The target was an M15 family metallopeptidase from Catenibacterium.

Target sequence: MRRIIYIITALLIVSCAYKSTCIESYQKEKKVRHPGELLILVNDRNKIPDTWNTNLVQLPNGKQIDQRVYPYLMRMTEDAKKDGCRIAIASAYRSNEKQVSLYNTKCAFYQSQGYDNKTSQKKASQWVSQPGTSEHQLGLSVDLVSYDYQLLDKKQEETKEQKWLMNHCAQYGFILRYPVSKRGYTHVNYDPWHYRCVGKDDAVEIMNKGICLEEYLNIKHNKNTI

Starting minibinder sequence: DELERLRRELLEAMLRFLEQYYKSGTGDVPESVRKLIREKARRLADALRSRGGGSPEKLRIAEILISLSSSSRVSDEEAAELESKFFELAAER

Here is the predicted structure of the unmutated complex.
Amino acid sequence: MRRIIYIITALLIVSCAYKSTCIESYQKEKKVRHPGELLILVNDRNKIPDTWNTNLVQLPNGKQIDQRVYPYLMRMTEDAKKDGCRIAIASAYRSNEKQVSLYNTKCAFYQSQGYDNKTSQKKASQWVSQPGTSEHQLGLSVDLVSYDYQLLDKKQEETKEQKWLMNHCAQYGFILRYPVSKRGYTHVNYDPWHYRCVGKDDAVEIMNKGICLEEYLNIKHNKNTI
Amino acid sequence: DELERLRRELLEAMLRFLEQYYKSGTGDVPESVRKLIREKARRLADALRSRGGGSPEKLRIAEILISLSSSSRVSDEEAAELESKFFELAAER
């Protein structure tokens, strides 16, 4: 009787540990089966979760990035340098306070042109994400510029650095986040400087298909529901 | 109007400075952006002086912006002053 009670008790303990392990594995698998943490969608319709946490590390220029992004960003910039392309990191992690200031100054500029508040906000949001909707606040995005031309404008696309980045970023897990002619999906104008880390396999597929992240996640969702 | 065009050009240069400052997070603003503000501010100041009856407030703002540091790193005080002047200039009709 006492041996049977110990065996039953041990089996219940193992069963509880197995269920706890299965729940934890299911929670990990569920988290992975959503677009992964690197593949998170943040835009004007998908706010940064309140529970979002990032381990920031310091770049050589004093800016910060998610620790998972750091080794790939450093390798990408070093390999670009070997190919004669000198890349500067103009922006990386951006705090909510900085995003608020950035958005408000853009709105004020349009208001100074005579637009009303609603129109100014709509125009500003096509260039500068509203606070809580910027990928820079995740620590997963960088604004990359040519060392020889550091302005954040359309002329970036004419630089050998941007041509190199557009051709090579995917093998480092980065995408050009706001490509030309994708504003209908992203609600953001063409940004030939904004690169988003999503991981190598997803980045290669996205860049090879010539699509944006919104399109990719819709295709991936439909494929998984078959 | 020439003065309104020069005001808008200065506002655009100031906007670019503030955007680069906030995006940087480390106080780095490219020399080309700093030169652009000083250039646009100087043109506005010259136009206001030559008319003799121009806006004293706009002239004062332009003169402050011409004197902005040429340092590669922008202090928080410099950025706050430029932001204050940006909102003052942007609020004019």
């Amino acid at each position: 009787m006492r041996r049977i009670i110990y065996i039953i008790t041990a089996l219940l303990i193992v069963s509880c540990a197995y269920k706890s392990t299965c729940i934890e594995s299911y929670q990990k698998e569920k988290k992975v089966r959503h677009p992964g943490e690197l593949l998170i969608l943040v835009n004007d319709r998908n706010k940064i979760p309140d529970t979002w946490n990032t381990n920031l590390v310091q770049l050589p220029n004093g800016k910060q990035i998610d620790q998972r992004v750091y080794p790939y960003l450093m390798r990408m910039t070093e390999d670009a340098k070997k190919d004669g392309c000198r890349i500067a990191i103009a922006s990386a992690y951006r705090s909510n306070e900085k995003q608020v200031s950035l958005y408000n100054t853009k709105c004020a500029f349009y208001q100074s042109q005579g637009y009303d508040n609603k129109t100014s906000q709509k125009k500003a949001s096509q260039w500068v994400s509203q606070p809580g909707t910027s990928e820079h606040q995740l620590g997963l995005s960088v604004d990359l510029v040519s060392y020889d031309y550091q302005l954040l404008d359309k002329k970036q696309e004419e630089t050998k650095e941007q041509k190199w980045l557009m051709n090579h970023c995917a093998q480092y897990g980065f995408i050009l986040r706001y490509p030309v002619s994708k504003r209908g999906y992203t609600h953001v104008n063409y940004d030939p400087w904004h690169y988003r880390c999503v991981g190598k396999d997803d980045a290669v597929e996205i860049m090879n298909k010539g699509i944006c992240l919104e399109e990719y996640l819709n295709i991936k969702h439909n494929k998984n529901t078959i | 109007d020439e003065l309104e065009r020069l005001r808008r050009e200065l506002l655009e240069a100031m906007l670019r400075f503030l955007e680069q400052y906030y995006k940087s997070g480390t106080g780095d603003v490219p020399e080309s952006v700093r030169k652009l503000i000083r250039e646009k501010a100087r043109r506005l100041a010259d136009a206001l002086r030559s008319r003799g009856g121009g806006s004293p407030e706009k002239l004062r703002i332009a003169e402050i912006l011409i004197s902005l540091s040429s340092s590669s790193r922008v202090s928080d005080e410099e950025a706050a002053e430029l932001e204050s002047k940006f909102f003052e200039l942007a609020a004019e009709r």

Every structure and binding outcome described here came from prediction, and none was measured.

## Variant 1: Y22D

Y22D was predicted to destabilize the complex severely. In the parent sequence, Y22 in the binder's first helix lay against target S101 and L102. With aspartate there, the binder could not be placed on the target with confidence. A short, charged side chain was probably a poor substitute for an aromatic ring covering a leucine.

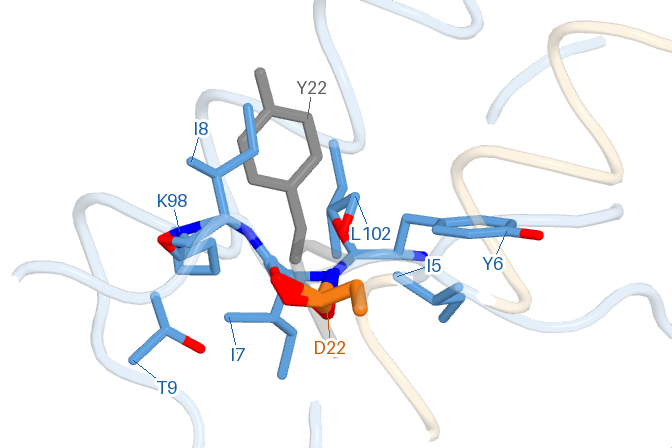
Y22D is shown with target I5 to T9, K98 and L102, with the old side chain in gray, the new one in orange and target residues in blue. Only one of the repeated predictions is pictured each time, with dashes for its possible hydrogen bonds; the text counts only contacts that most of the models share.

## Variant 2: A90Q

Compared with the parent sequence, the A90Q variant ranked far lower for predicted binding. Binder A90, in the fourth helix, had only grazed target S112, and glutamine found no lasting partner. The binder shifted, gaining contacts through Q20 and Y21 but pulling L11 and E12 off target F109, and L15 off target T105. The position may have had little room for anything larger than alanine.

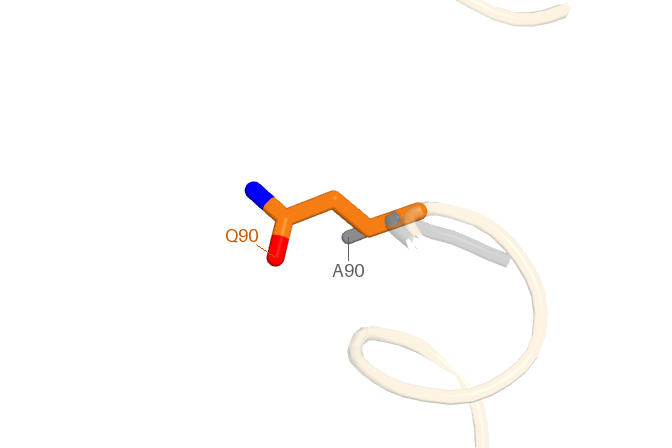
A90Q is shown with the old binder laid onto the new pose and no target residue near enough to draw.

## Variant 3: L11P

With L11P, predicted binding dropped sharply. Binder L11 had rested on target F109, a hydrophobic contact that proline did not keep. Farther along the first helix, R16 lost its salt bridge to target D153 and Q20 its hydrogen bond to the backbone of target Q150, although binder D76 gained a salt bridge to target K98. Proline lacks a backbone amide hydrogen, so it may have distorted the helix too.

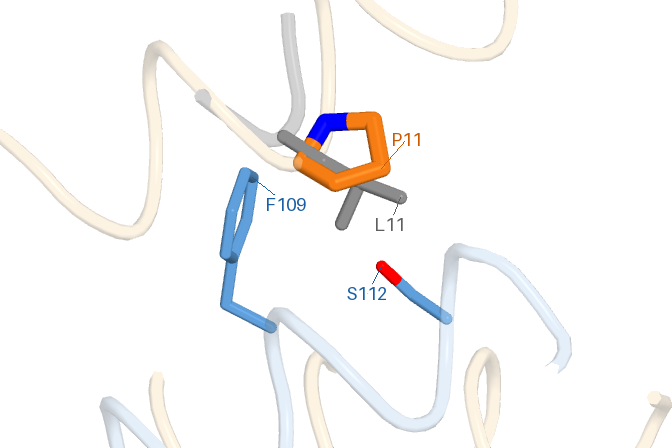
L11P is shown with target F109 and S112.

## Variant 4: L18E

L18E was expected to make a much looser binder than the parent sequence. Binder L18, in the first helix, had leaned on target T105. Glutamate instead paired with target K106 and touched target W127, but in a different pose. The new salt bridge apparently could not replace the nonpolar fit of leucine in the original arrangement.

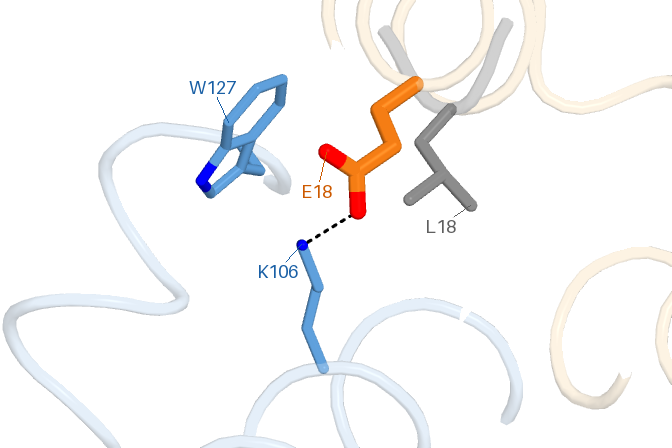
L18E is shown with target K106 and W127, with the old binder laid onto the new pose.

## Variant 5: S24E

S24E left the predicted stability of the complex about the same. Binder S24, late in the first helix, had brushed target K63 and A90. Glutamate lay against that alanine and made a backbone hydrogen bond with K63, and small gains appeared elsewhere. However, binder T26 and D28 lost their hold on K63, so gains and losses plausibly cancelled. The change was not kept.

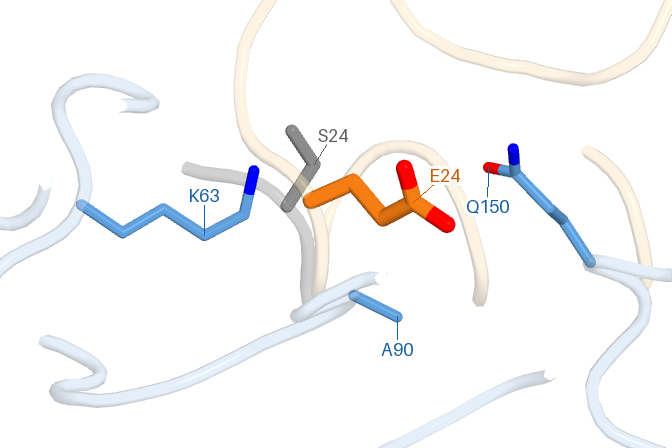
S24E is shown with target K63, A90 and Q150.

## Variant 6: A90P

The A90P variant ranked below the parent sequence for predicted binding. Like glutamine, proline made no persistent target contact. Binder F86, a turn earlier, lost target T105, while binder D76 gained a salt bridge to target K98. Both replacements suggested that a small, helix-favoring residue suited position 90.

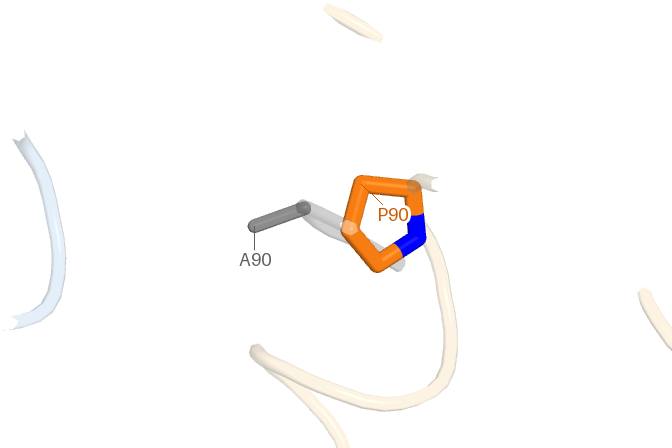
A90P is shown with the old binder laid onto the new pose and no target residue near enough to draw.

## Variant 7: L15E

Modelled binding fell with L15E. Binder L15 had nestled among target T105, K106 and F109, and glutamate held none of them. The binder shifted, with L11 and E12 leaving target F109 and E19 moving from target L102 to W127. Despite the lysine, this patch seemed to need a hydrophobic partner, which can cover both an aromatic ring and the carbon chain of lysine.

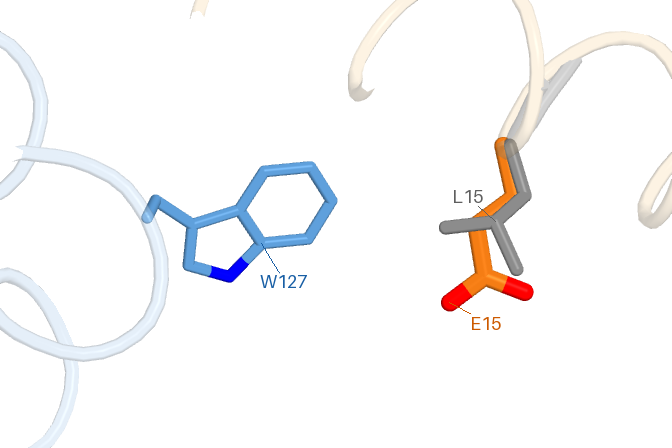
L15E is shown with target W127, with the old binder laid onto the new pose.

## Variant 8: E88R

E88R was predicted to make the binder tighter. Neither glutamate nor arginine at this fourth-helix position engaged the target consistently. Elsewhere, binder R7 gained a hydrogen bond to the backbone of target S112, and binder P30 reached target L151. The charge reversal may have acted indirectly, but the contacts did not show how. This variant became the parent sequence.

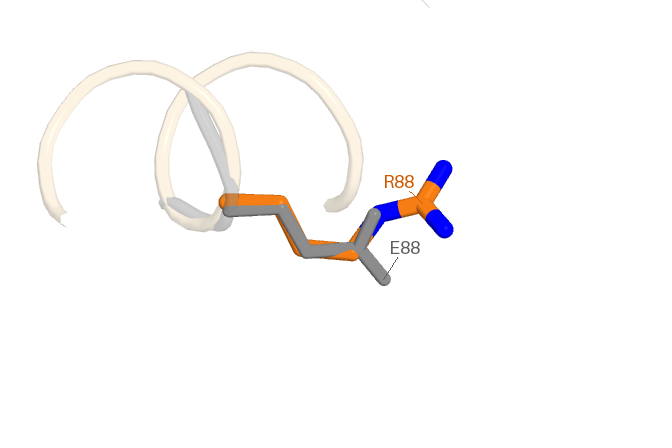
E88R is shown with no target residue near enough to draw.

## Variant 9: S50A

S50A had little effect on the computed stability of the complex. Neither serine nor alanine at this position in the binder's second helix had a regular target contact, so the hydroxyl group seemed dispensable. The parent sequence was retained.

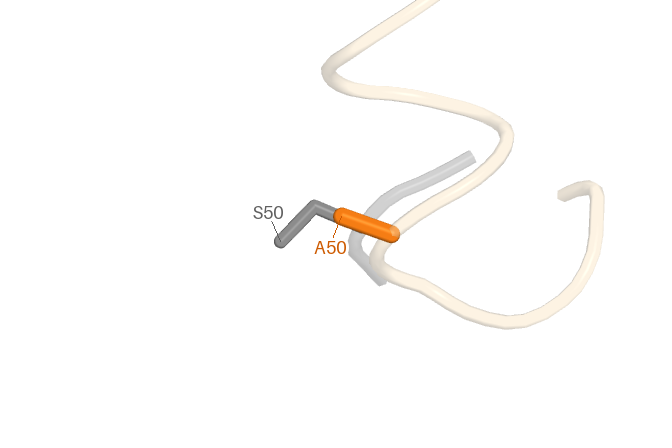
S50A is shown with no target residue near enough to draw.

## Variant 10: E19I

Against the parent sequence, the E19I variant ranked much lower for predicted binding. Binder E19, in the first helix, had both touched target L102 and formed a salt bridge with target K106. Isoleucine kept only the leucine contact. The contacts gained with E88R also disappeared, as did that between binder F86 and target T105. The charge pair probably helped to seat the helix in a way that hydrophobic contact alone could not.

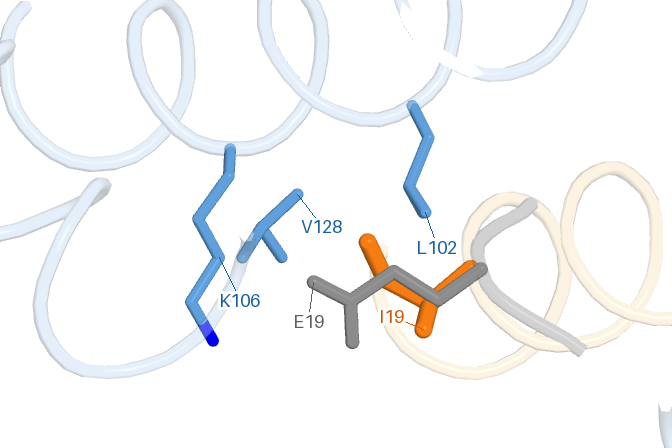
E19I is shown with target L102, K106 and V128.

## Variant 11: K23Y

Predicted binding fell steeply with K23Y. Binder K23, in the first helix, had lain among target R94, L102 and L152 and made a backbone hydrogen bond with target S91. Tyrosine preserved all of this and pressed against S91 as well, yet binder Q20 lost target L152, and binder P30 lost target Q150 and L151. The rigid ring may have crowded a site suited to a slender, flexible chain. Losing the positive charge could also have mattered, since target D143 was nearby.

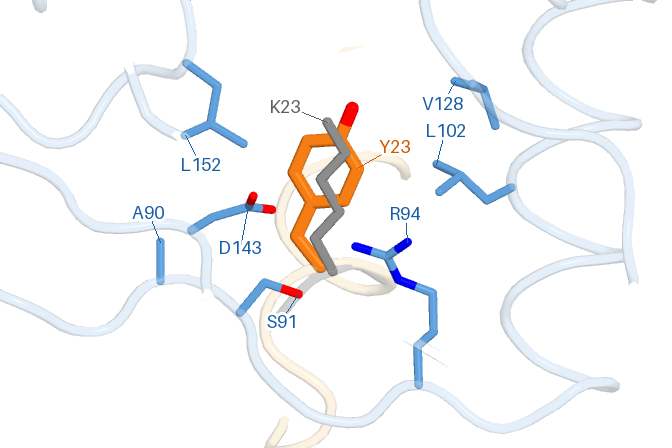
K23Y is shown with target A90, S91, R94, L102, V128, D143 and L152.

## Variant 12: L36H

L36H was expected to give a tighter binder than the parent sequence. Binder L36, in the second helix, had lacked a stable target contact, whereas histidine settled against target L151. Binder V33 also met target Q150 and L151, and binder Y22 reached target T105, while Q20 slipped from target L152 and P30 from target L151. Closer coverage of this target loop by the second helix probably outweighed the losses. The change was carried forward with E88R in the new parent sequence.

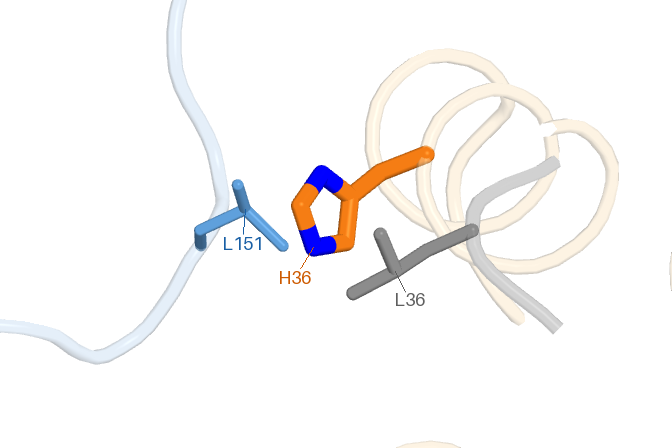
L36H is shown with target L151, with the old binder laid onto the new pose.

## Variant 13: Q20R

Q20R left the modelled complex about as stable as before. In the parent sequence, binder Q20 now only skimmed target Q150 and L152. The longer arginine hydrogen-bonded to the backbone of Q150 and lay along L152, but these added contacts brought no clear predicted benefit. The change was not kept.

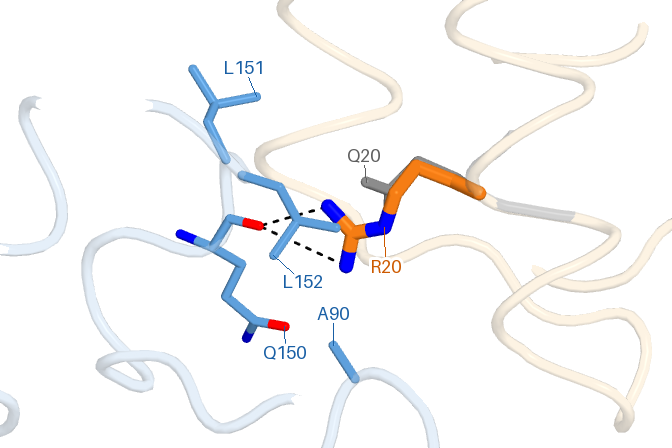
Q20R is shown with target A90, Q150, L151 and L152.

## Variant 14: R16K

The R16K variant ranked roughly level with the parent sequence for predicted binding. By this stage binder R16 rested on target L151, and lysine came only lightly into contact with target L151 and L152. Either long, basic side chain seemed acceptable, and arginine was retained.

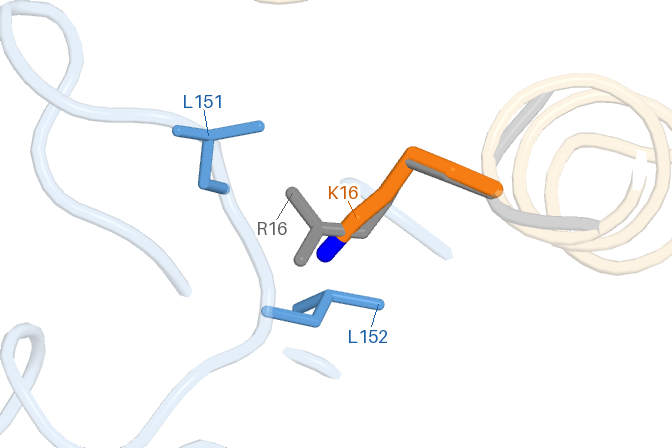
R16K is shown with target L151 and L152.

## Variant 15: L82F

With L82F, computed binding dropped markedly. Neither side chain at this fourth-helix position held a target contact. Even so, binder Y22, V33 and H36 lost target T105, Q150 and L151, respectively, while binder L18 gained target T105. The larger ring may have disturbed the fit between the binder's own helices, undoing contacts that came with L36H. The change was discarded.

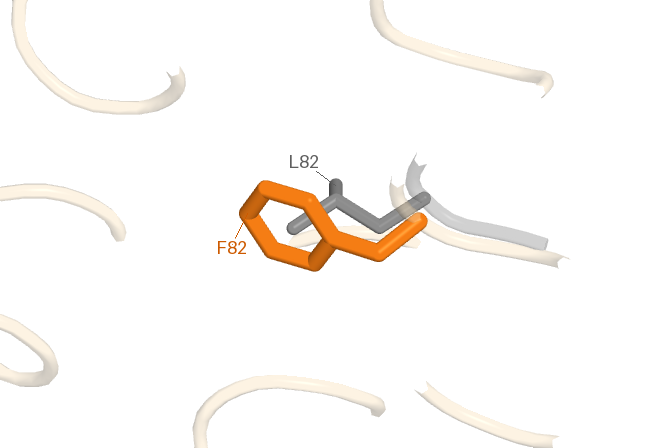
L82F is shown with no target residue near enough to draw.

## The final design and the target's preferences

The best design carried L36H+E88R and ranked far above the starting sequence for predicted binding, with a confidently modelled interface.

Final sequence: DELERLRRELLEAMLRFLEQYYKSGTGDVPESVRKHIREKARRLADALRSRGGGSPEKLRIAEILISLSSSSRVSDEEAAELESKFFRLAAER

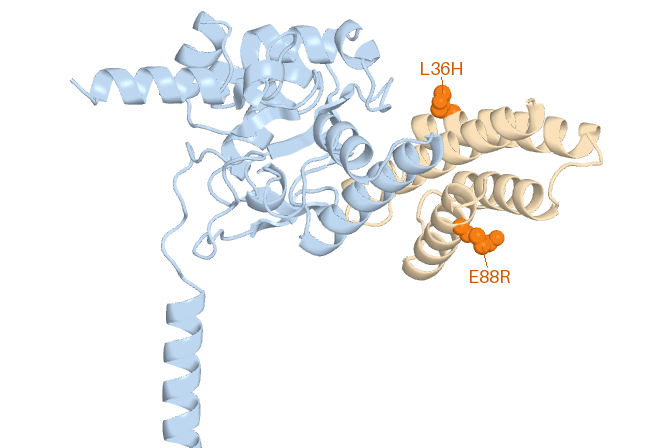
The final complex is shown with the target in pale blue, the binder in pale orange and the side chains changed by L36H+E88R as orange spheres.

The predictions favored a binder whose first helix covered the target helix bearing L102, T105, K106 and F109. This called for hydrophobic side chains at binder positions 11, 15 and 18, an aromatic ring at 22, an acid at 19 to pair with target K106, and a slender lysine at 23 beside target S91, R94 and L152. Binder F86 and F87 added nonpolar cover to the same target helix, and binder T26 held target K63, though these were never varied. Histidine at binder position 36 was favored, joining V33 against target L151, as was arginine at 88, despite its lack of direct contact.

Binder positions 16, 20, 24 and 50 tolerated the replacements tried. The predictions disfavored acids at 15, 18 and 22, proline in the helices at 11 and 90, loss of the charge at 19, and bulkier side chains at 23, 82 and 90. A new contact was not enough to improve predicted binding when it came at the cost of the surrounding fit.